Student: The target is a C-type cytochrome from a Carboxylicivirga species: MLMLSIVLMSFTQEKKPWDIPAKYKAMTNPQSADDADMIKIGKMNYSRHCKSCHGNIGQGNGPKARSIDADLGDFTTAEFQAQKDGVIYYQSFIGRDEMPNFEKKIPDDEDRWAIVTYMRTLKK

The starting minibinder is: MSAREEYLEDVDLINEKLDELEDRLTAKGVSAEDAADYLEEFMLELAGTRMSPRDKFDYAVSILSEDSPELAEEFEEKVRASDNPLFQQIFSQ

Co-folded model of the target and the binder:
């Protein structure tokens, strides 16, 4: 049983490296991880902008996921959650061809960080 | 009331109604007609908020499709075909 679980995780180990500029890698979330107001703001904005592709709890299984030729990832995993704040920020809002840029749709930096704060709550 | 306080009140209302709609849409025996009725009520309750008609529709589709892609498809067809002026706003932009 445990051996099968390890093998299944091996199927997800191939990742294309992200080319993330140093200024984003150095960024840290200014919000406290348990800030109730930021979590509420993040939840609302996640529901508006992210849920249709990434799913209800971030597993990459939203209804629009089938029409996207990309690896949407799984926010609930320890692997995703081990990434630094600035890496998650860049992947979420700047993006690359598979994950579009969201800067115009979410112009307020507080809202963007609130989504990151909310995404941290999706960890198993 | 400050702009920040208004934003937080808007956030609280939207999150409350998102949770209520999810509960209704995931209840057993929900039909596409039921879901359309629930969407209409949801759209009225959140009129004038920052959640657009399209945002509201897309959220309902996302909830339904996790349980039943077939129900979500049927729901979407019903909403697109509707004479309801609220639903027509969804596709006007």
């Amino acid at each position: 049983m445990l051996m099968l679980s390890i093998v299944l995780m091996s199927f997800t180990q191939e990742k294309k490296p992200w080319d993330i500029p140093a200024k984003y890698k150095a960024m840290t979330n200014p919000q406290s991880a348990d800030d109730a107001d930021m979590i509420k703001i993040g939840k609302m904005n996640y529901s508006r902008h992210c849920k249709s592709c990434h799913g209800n709890i971030g597993q990459g299984n939203g209804p629009k996921a089938r029409s996207i030729d990309a690896d949407l990832g799984d926010f609930t995993t320890a692997e995703f959650q081990a990434q630094k704040d600035g890496v998650i920020y860049y992947q979420s809002f700047i993006g690359r061809d598979e994950m579009p840029n969201f800067e115009k749709k979410i112009p307020d930096d507080e809202d963007r960080w609130a989504i990151v704060t909310y995404m941290r709550t999706l960890k198993k | 009331m400050s702009a920040r306080e208004e934003y937080l009140e808007d956030v609280d209302l939207i999150n409350e109604k998102l949770d209520e709609l999810e509960d209704r849409l995931t209840a057993k025996g929900v039909s596409a007609e039921d879901a359309a009725d629930y969407l209409e009520e949801f759209m009225l309750e959140l009129a004038g908020t920052r959640m657009s008609p399209r945002d509201k529709f897309d959220y309902a589709v996302s909830i339904l499709s996790e349980d039943s892609p077939e129900l979500a498809e049927e729901f979407e067809e019903k909403v697109r075909a509707s004479d309801n002026p609220l639903f027509q706003q969804i596709f006007s932009q």

Where do they meet?

Tutor: The binder's first and third helices and a loop cover a mostly helical site. It includes the target's hydrophobic Ile41 and Met44, basic Lys40, Lys43 and Arg48, acidic Glu110 and Asp111, and loop residues Asn56, Pro63 and Lys64. Every complex here is modeled, so every binding outcome is a prediction. Each round mutates the reference, the best binder so far.

Student: What does glutamate in place of Asp10, in the first helix, do?

Tutor: It gives a far better predicted binder, which becomes the reference. Neither residue keeps steady contact with the target, and binder Glu66 loses a hydrogen bond to target Asn56's backbone. The contacts don't explain the gain.

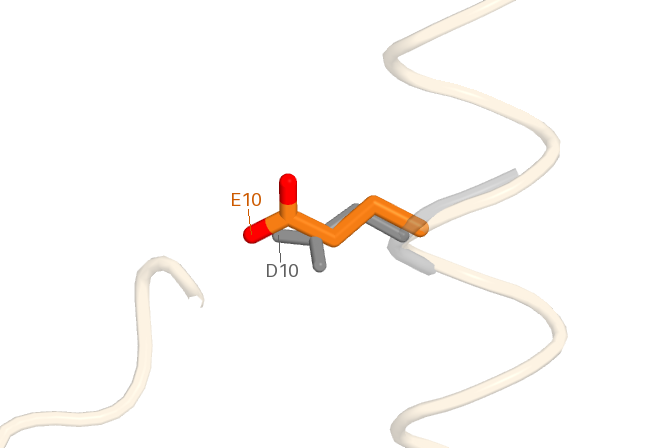
Glutamate replacing Asp10, with the old side chain gray and the new orange; target residues, blue in close-ups, are too distant to appear. Each close-up shows one of several predicted models, with close polar atoms joined by dashes; the text follows the consensus of the predictions, so the two can differ.

Student: Next, leucine in place of Ile14, phenylalanine in place of Ile63 and asparagine in place of Ser65?

Tutor: The predicted effect is strongly negative. In the reference, Ile14 rests on target Met44, while third-helix Ile63 grazes target Asn56 and Ser65 meets target Pro63. The variant has no reliable placement, and no single mutation can be blamed.

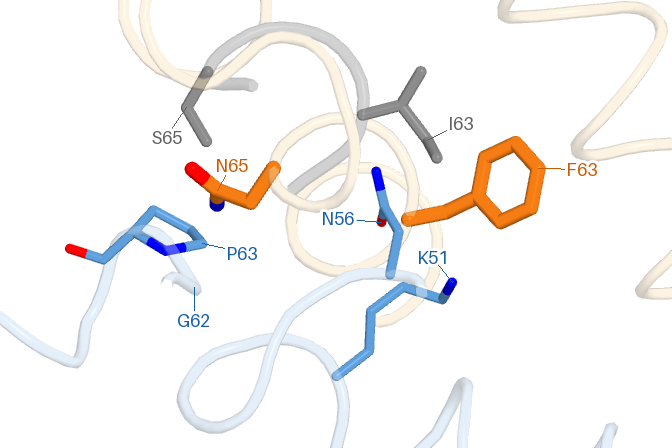
Asn65 and Phe63 overlaid on the reference pose, near target Lys51, Asn56 and Pro63.

Student: And valine in place of Leu18, leucine in place of Asp58 and isoleucine in place of Val61?

Tutor: That is a poorer predicted binder. Position 18 still brushes target Ser47 and position 61 still sits against target Pro63. In the third helix, Leu58 cannot keep aspartate's salt bridge to target Lys64, a plausible cost, though not isolated.

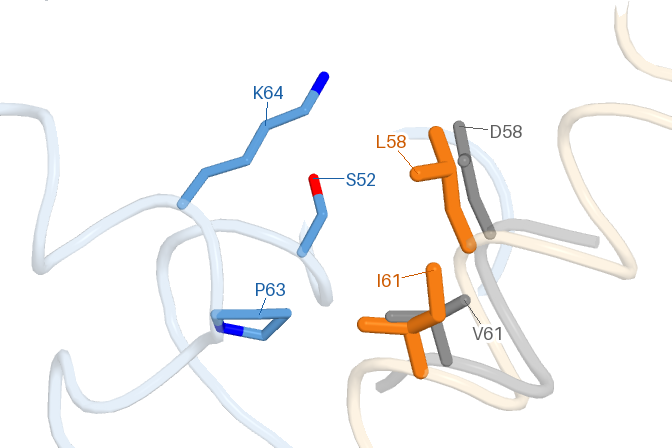
Leu58 and Ile61 beside target Ser52, Pro63 and Lys64.

Student: What about glutamine in place of Asn15, in the first helix?

Tutor: The predicted binder is much poorer. Asparagine hydrogen-bonds to target Lys40's backbone and lies against target Lys43 and Met44; glutamine keeps only the Lys43 contact. An extra methylene probably carries the amide past its partner.

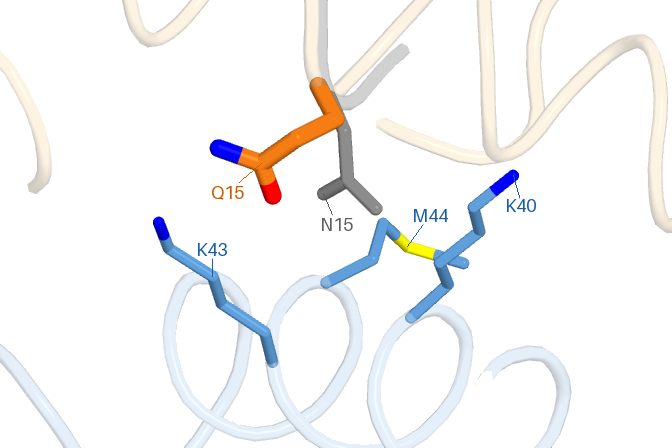
Glutamine replacing Asn15, with target Lys40, Lys43 and Met44.

Student: Arginine in place of Ser62, in the third helix?

Tutor: Its predicted effect is sharply negative. Serine fits against target Lys51 and Pro63, while the arginine variant cannot be placed with confidence. A long, positive side chain may be both crowded and repelled there.

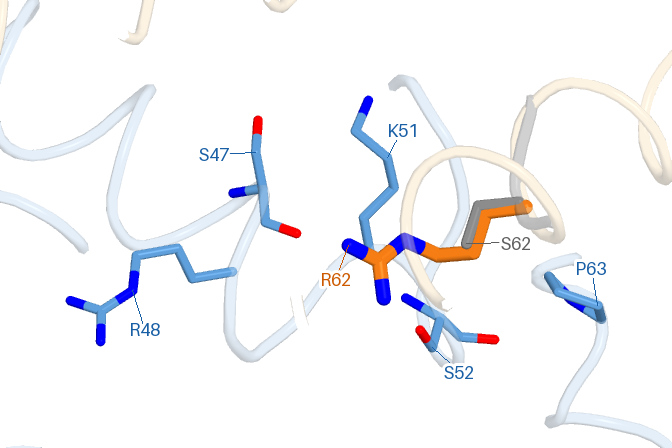
Arg62 overlaid on the reference pose, near target Arg48, Lys51 and Pro63.

Student: Suppose we put aspartate in place of Val11, glutamate in place of Met51 and phenylalanine in place of Ser65.

Tutor: We get a far poorer predicted binder, with an uncertain pose. Val11 had nestled among target Lys40, Ile41 and Met44, loop residue Met51 against target Arg48, and Ser65 against target Pro63. Burying a charge at 11 could be costly, but any of the mutations may contribute.

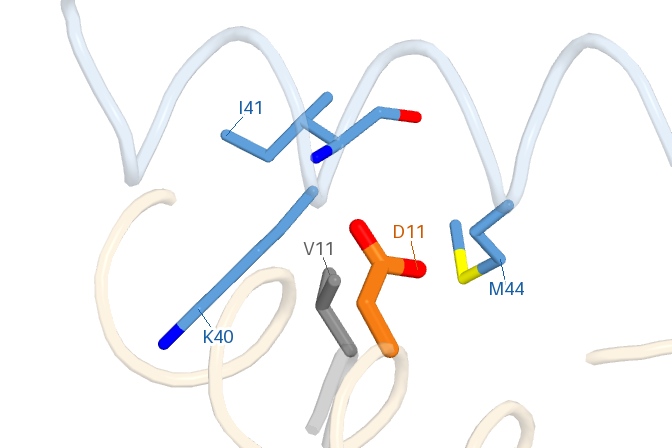
Asp11 overlaid on the reference pose, facing target Lys40, Ile41 and Met44.

Student: How about histidine in place of Tyr7, glutamine in place of Arg50 and serine in place of Tyr59?

Tutor: The predicted effect is heavily negative. First-helix Tyr7 covers target Ile41 and Met44 and hydrogen-bonds to target Asn45 and Asp111; histidine merely skims Asp111. Third-helix Ser59 gives up most of tyrosine's packing against target Ser47 and Lys51. Gln50 adds contacts with target Met44 and Arg48, apparently too little compensation.

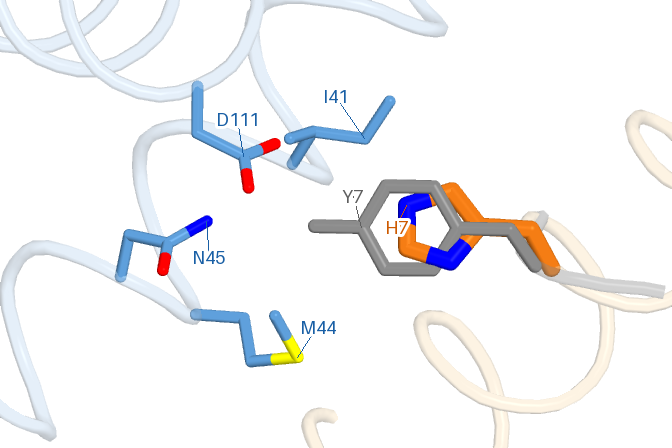
Histidine replacing Tyr7, with target Ile41, Met44, Asn45 and Asp111.

Student: Glutamate in place of Arg50, in the loop?

Tutor: It makes a poorer predicted binder. The backbone hydrogen bond to target Arg48 survives, and glutamate adds a salt bridge to it. Binder Glu22 also gains a hydrogen bond to target Asn56, while Tyr7 loses its bond to target Asn45. These contacts don't clearly explain the decline.

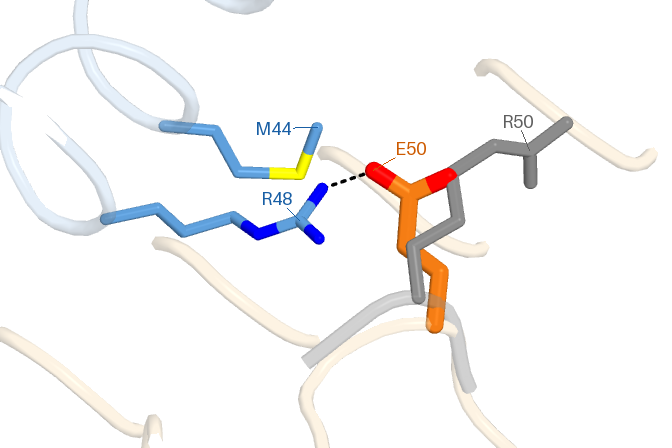
Glutamate replacing Arg50, beside target Met44 and Arg48.

Student: And glutamate in place of Asp55, in the third helix?

Tutor: This is a better predicted binder and the new reference. Glutamate keeps the salt bridge to target Arg48 and now also lies against that residue, probably thanks to its longer chain. The gain comes despite Tyr7 losing its hydrogen bond to target Asn45.

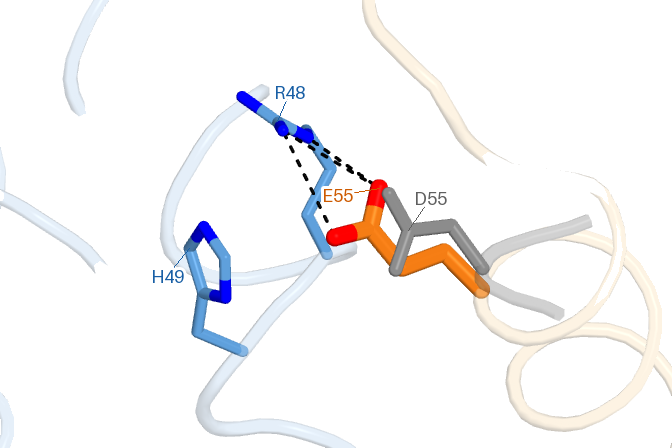
Glutamate replacing Asp55, beside target Arg48 and His49.

Student: What happens with lysine in place of Asn15?

Tutor: The predicted effect is strongly negative, and no dependable pose emerges. In the reference, asparagine hydrogen-bonds to the backbone of target Lys40 and Met44. Together with glutamine's result, this suggests the spot needs a short polar side chain.

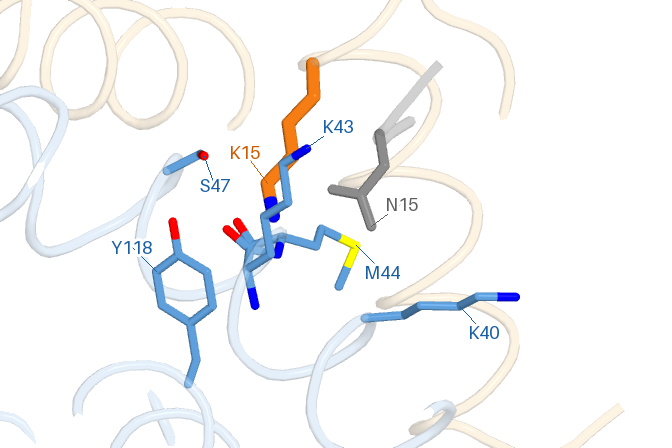
Lys15 overlaid on the reference pose, near target Lys40, Lys43 and Met44.

Student: Phenylalanine in place of Tyr7, glycine in place of Asp19 and aspartate in place of Glu66?

Tutor: Together they make a poorer predicted binder. Phe7 keeps target Ile41 but loses Met44 and, lacking a hydroxyl, the bond to Asp111. First-helix Gly19 forfeits a salt bridge to target Lys43, and Asp66 leaves target Asn56, only grazing Asn61. The losses cannot be weighed separately.

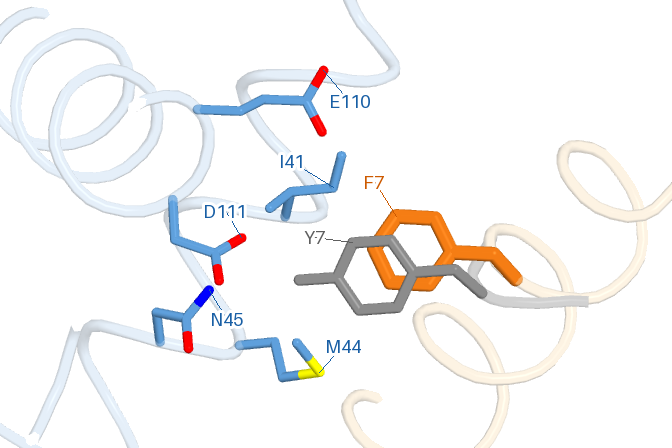
Phenylalanine replacing Tyr7, with target Ile41, Met44, Asn45 and Asp111.

Student: Then lysine in place of Arg4, isoleucine in place of Leu8 and isoleucine in place of Arg50?

Tutor: The result is a much poorer predicted binder, with no trustworthy placement. In the reference's first helix, Arg4 pairs with target Glu110 and Leu8 rests on target Asp37 and Ile41; Arg50 meets target Met44 and Arg48. Reach or shape may matter, but the culprit is unresolved.

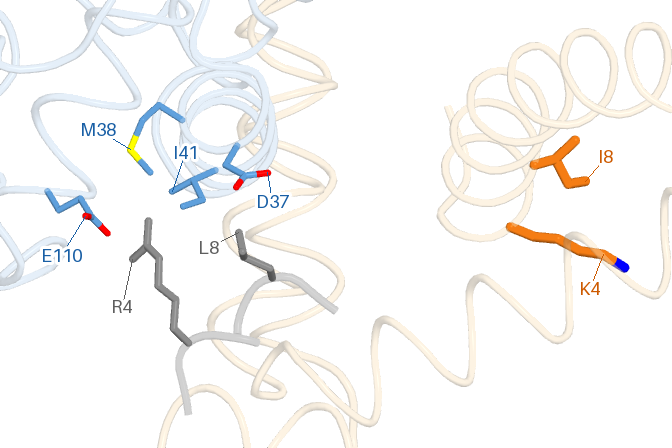
Ile8 and Lys4 overlaid on the reference pose, near target Asp37, Ile41 and Glu110.

Student: Valine in place of Glu66, in the third helix?

Tutor: The predicted effect is negative. Glutamate lies against target Asn56, whereas valine makes no lasting contact, and binder Tyr7 slips off target Met44. Valine, like aspartate, seems too short to reach Asn56.

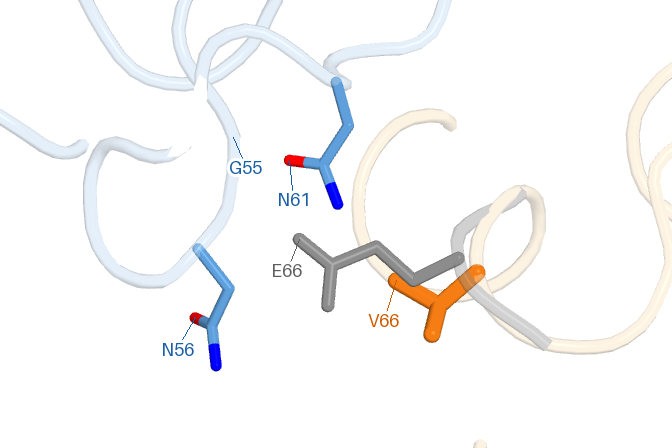
Valine replacing Glu66, near target Gly55, Asn56 and Asn61.

Student: What of threonine in place of Ser31, phenylalanine in place of Tyr59 and aspartate in place of Glu73?

Tutor: They yield a better predicted binder, which takes over as the reference. Phe59 keeps the packing against target Ser47 and Lys51, so the hydroxyl looks dispensable. Positions 31, in a loop, and 73, in the fourth helix, have no steady target contact before or after. The source of the gain is unclear.

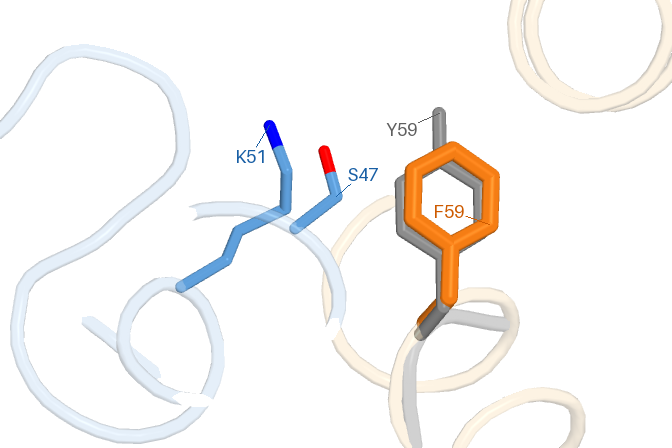
Phenylalanine replacing Tyr59, beside target Ser47 and Lys51.

Student: Aspartate in place of Tyr7, lysine in place of Asn15 and glutamine in place of Glu55?

Tutor: That predicted binder is far poorer, and its pose is unresolved. The mutations remove Tyr7's ring, Asn15's amide and the charge that pairs Glu55 with target Arg48. Lys15 was already damaging alone, so this says little about the others.

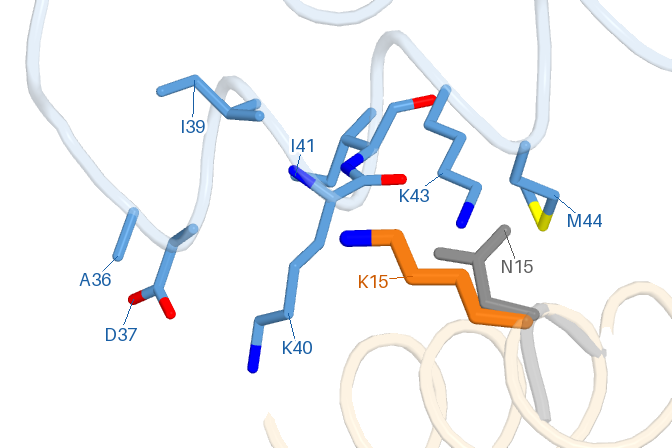
Lys15 overlaid on the reference pose, among target residues including Lys40, Lys43 and Met44.

Student: And arginine in place of Tyr7?

Tutor: The predicted effect is strongly negative. Arginine forms salt bridges with target Asp108, Glu110 and Asp111, and others appear elsewhere, but tyrosine's packing on target Ile41 and Met44 and its hydrogen bonds are gone. Charge pairs apparently cannot replace that fit.

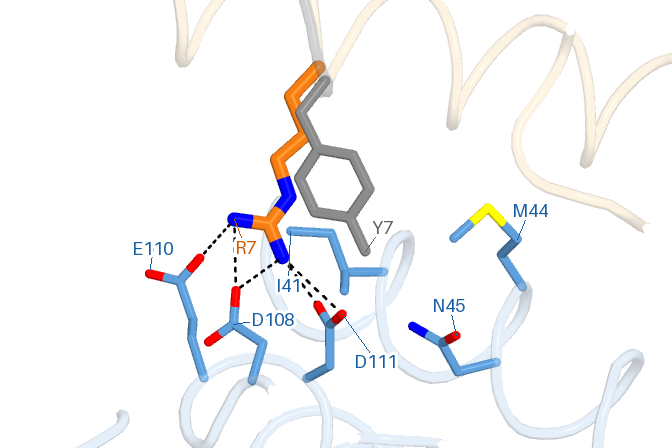
Arginine replacing Tyr7, with target Ile41, Met44, Asp108, Glu110 and Asp111.

Student: Asparagine in place of Arg4, asparagine in place of Val61 and aspartate in place of Ser62?

Tutor: It is a much poorer predicted binder, lacking a credible pose. Asn4 cannot keep the salt bridge to target Glu110, and the other mutations put more polar groups where Val61 and Ser62 met target Pro63. Either could hurt.

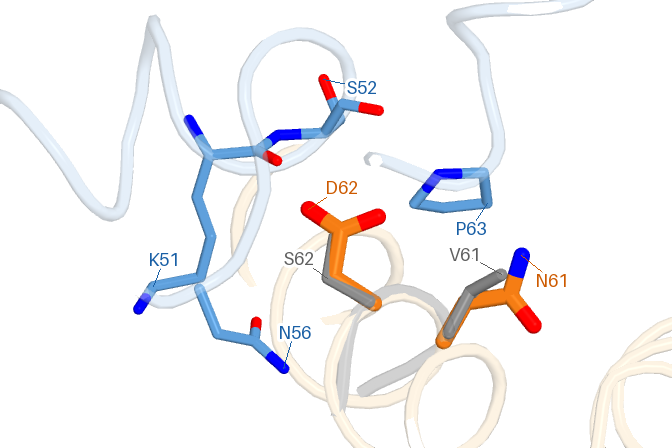
Asp62 and Asn61 overlaid on the reference pose, near target Lys51, Asn56 and Pro63.

Student: Which design comes out best overall?

Tutor: The one carrying Glu10, Thr31, Glu55, Phe59 and Asp73. It is a far better predicted binder than the start, with a confidently modeled interface: MSAREEYLEEVDLINEKLDELEDRLTAKGVTAEDAADYLEEFMLELAGTRMSPREKFDFAVSILSEDSPELADEFEEKVRASDNPLFQQIFSQ

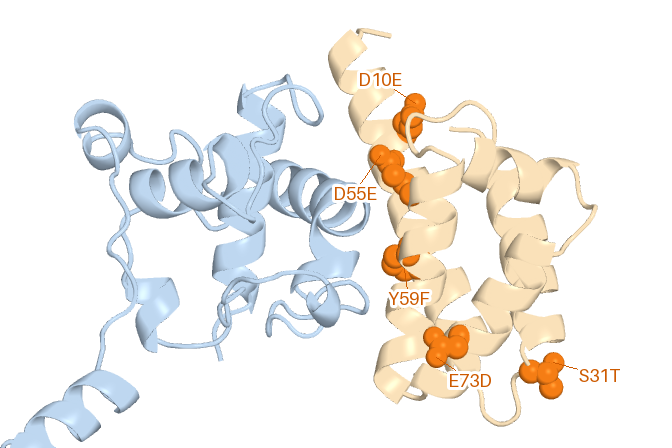
The final complex, with the target pale blue, the binder pale orange and side chains differing from the start as orange spheres.

Student: So what does this target want?

Tutor: The predictions favor covering target Ile41 and Met44 with the binder's Tyr7, Leu8, Val11 and Ile14, with Tyr7 also hydrogen-bonding to target Asp111 and the short Asn15 to the target backbone. They favor glutamate at binder position 55 for target Arg48, and a side chain long enough at 66 to reach target Asn56.

With less direct evidence, they favor an aromatic ring at 59, compact residues at 61, 62 and 65 around target Pro63, and keeping the salt bridges from binder Arg4, Asp12, Asp19 and Asp58 to target Glu110, Lys40, Lys43 and Lys64, respectively. Glu10 is favored too, though no contact explains it. They disfavor longer residues at 15, arginine at 7 or 62, and glutamate at 50: a new salt bridge is no guarantee of better predicted binding.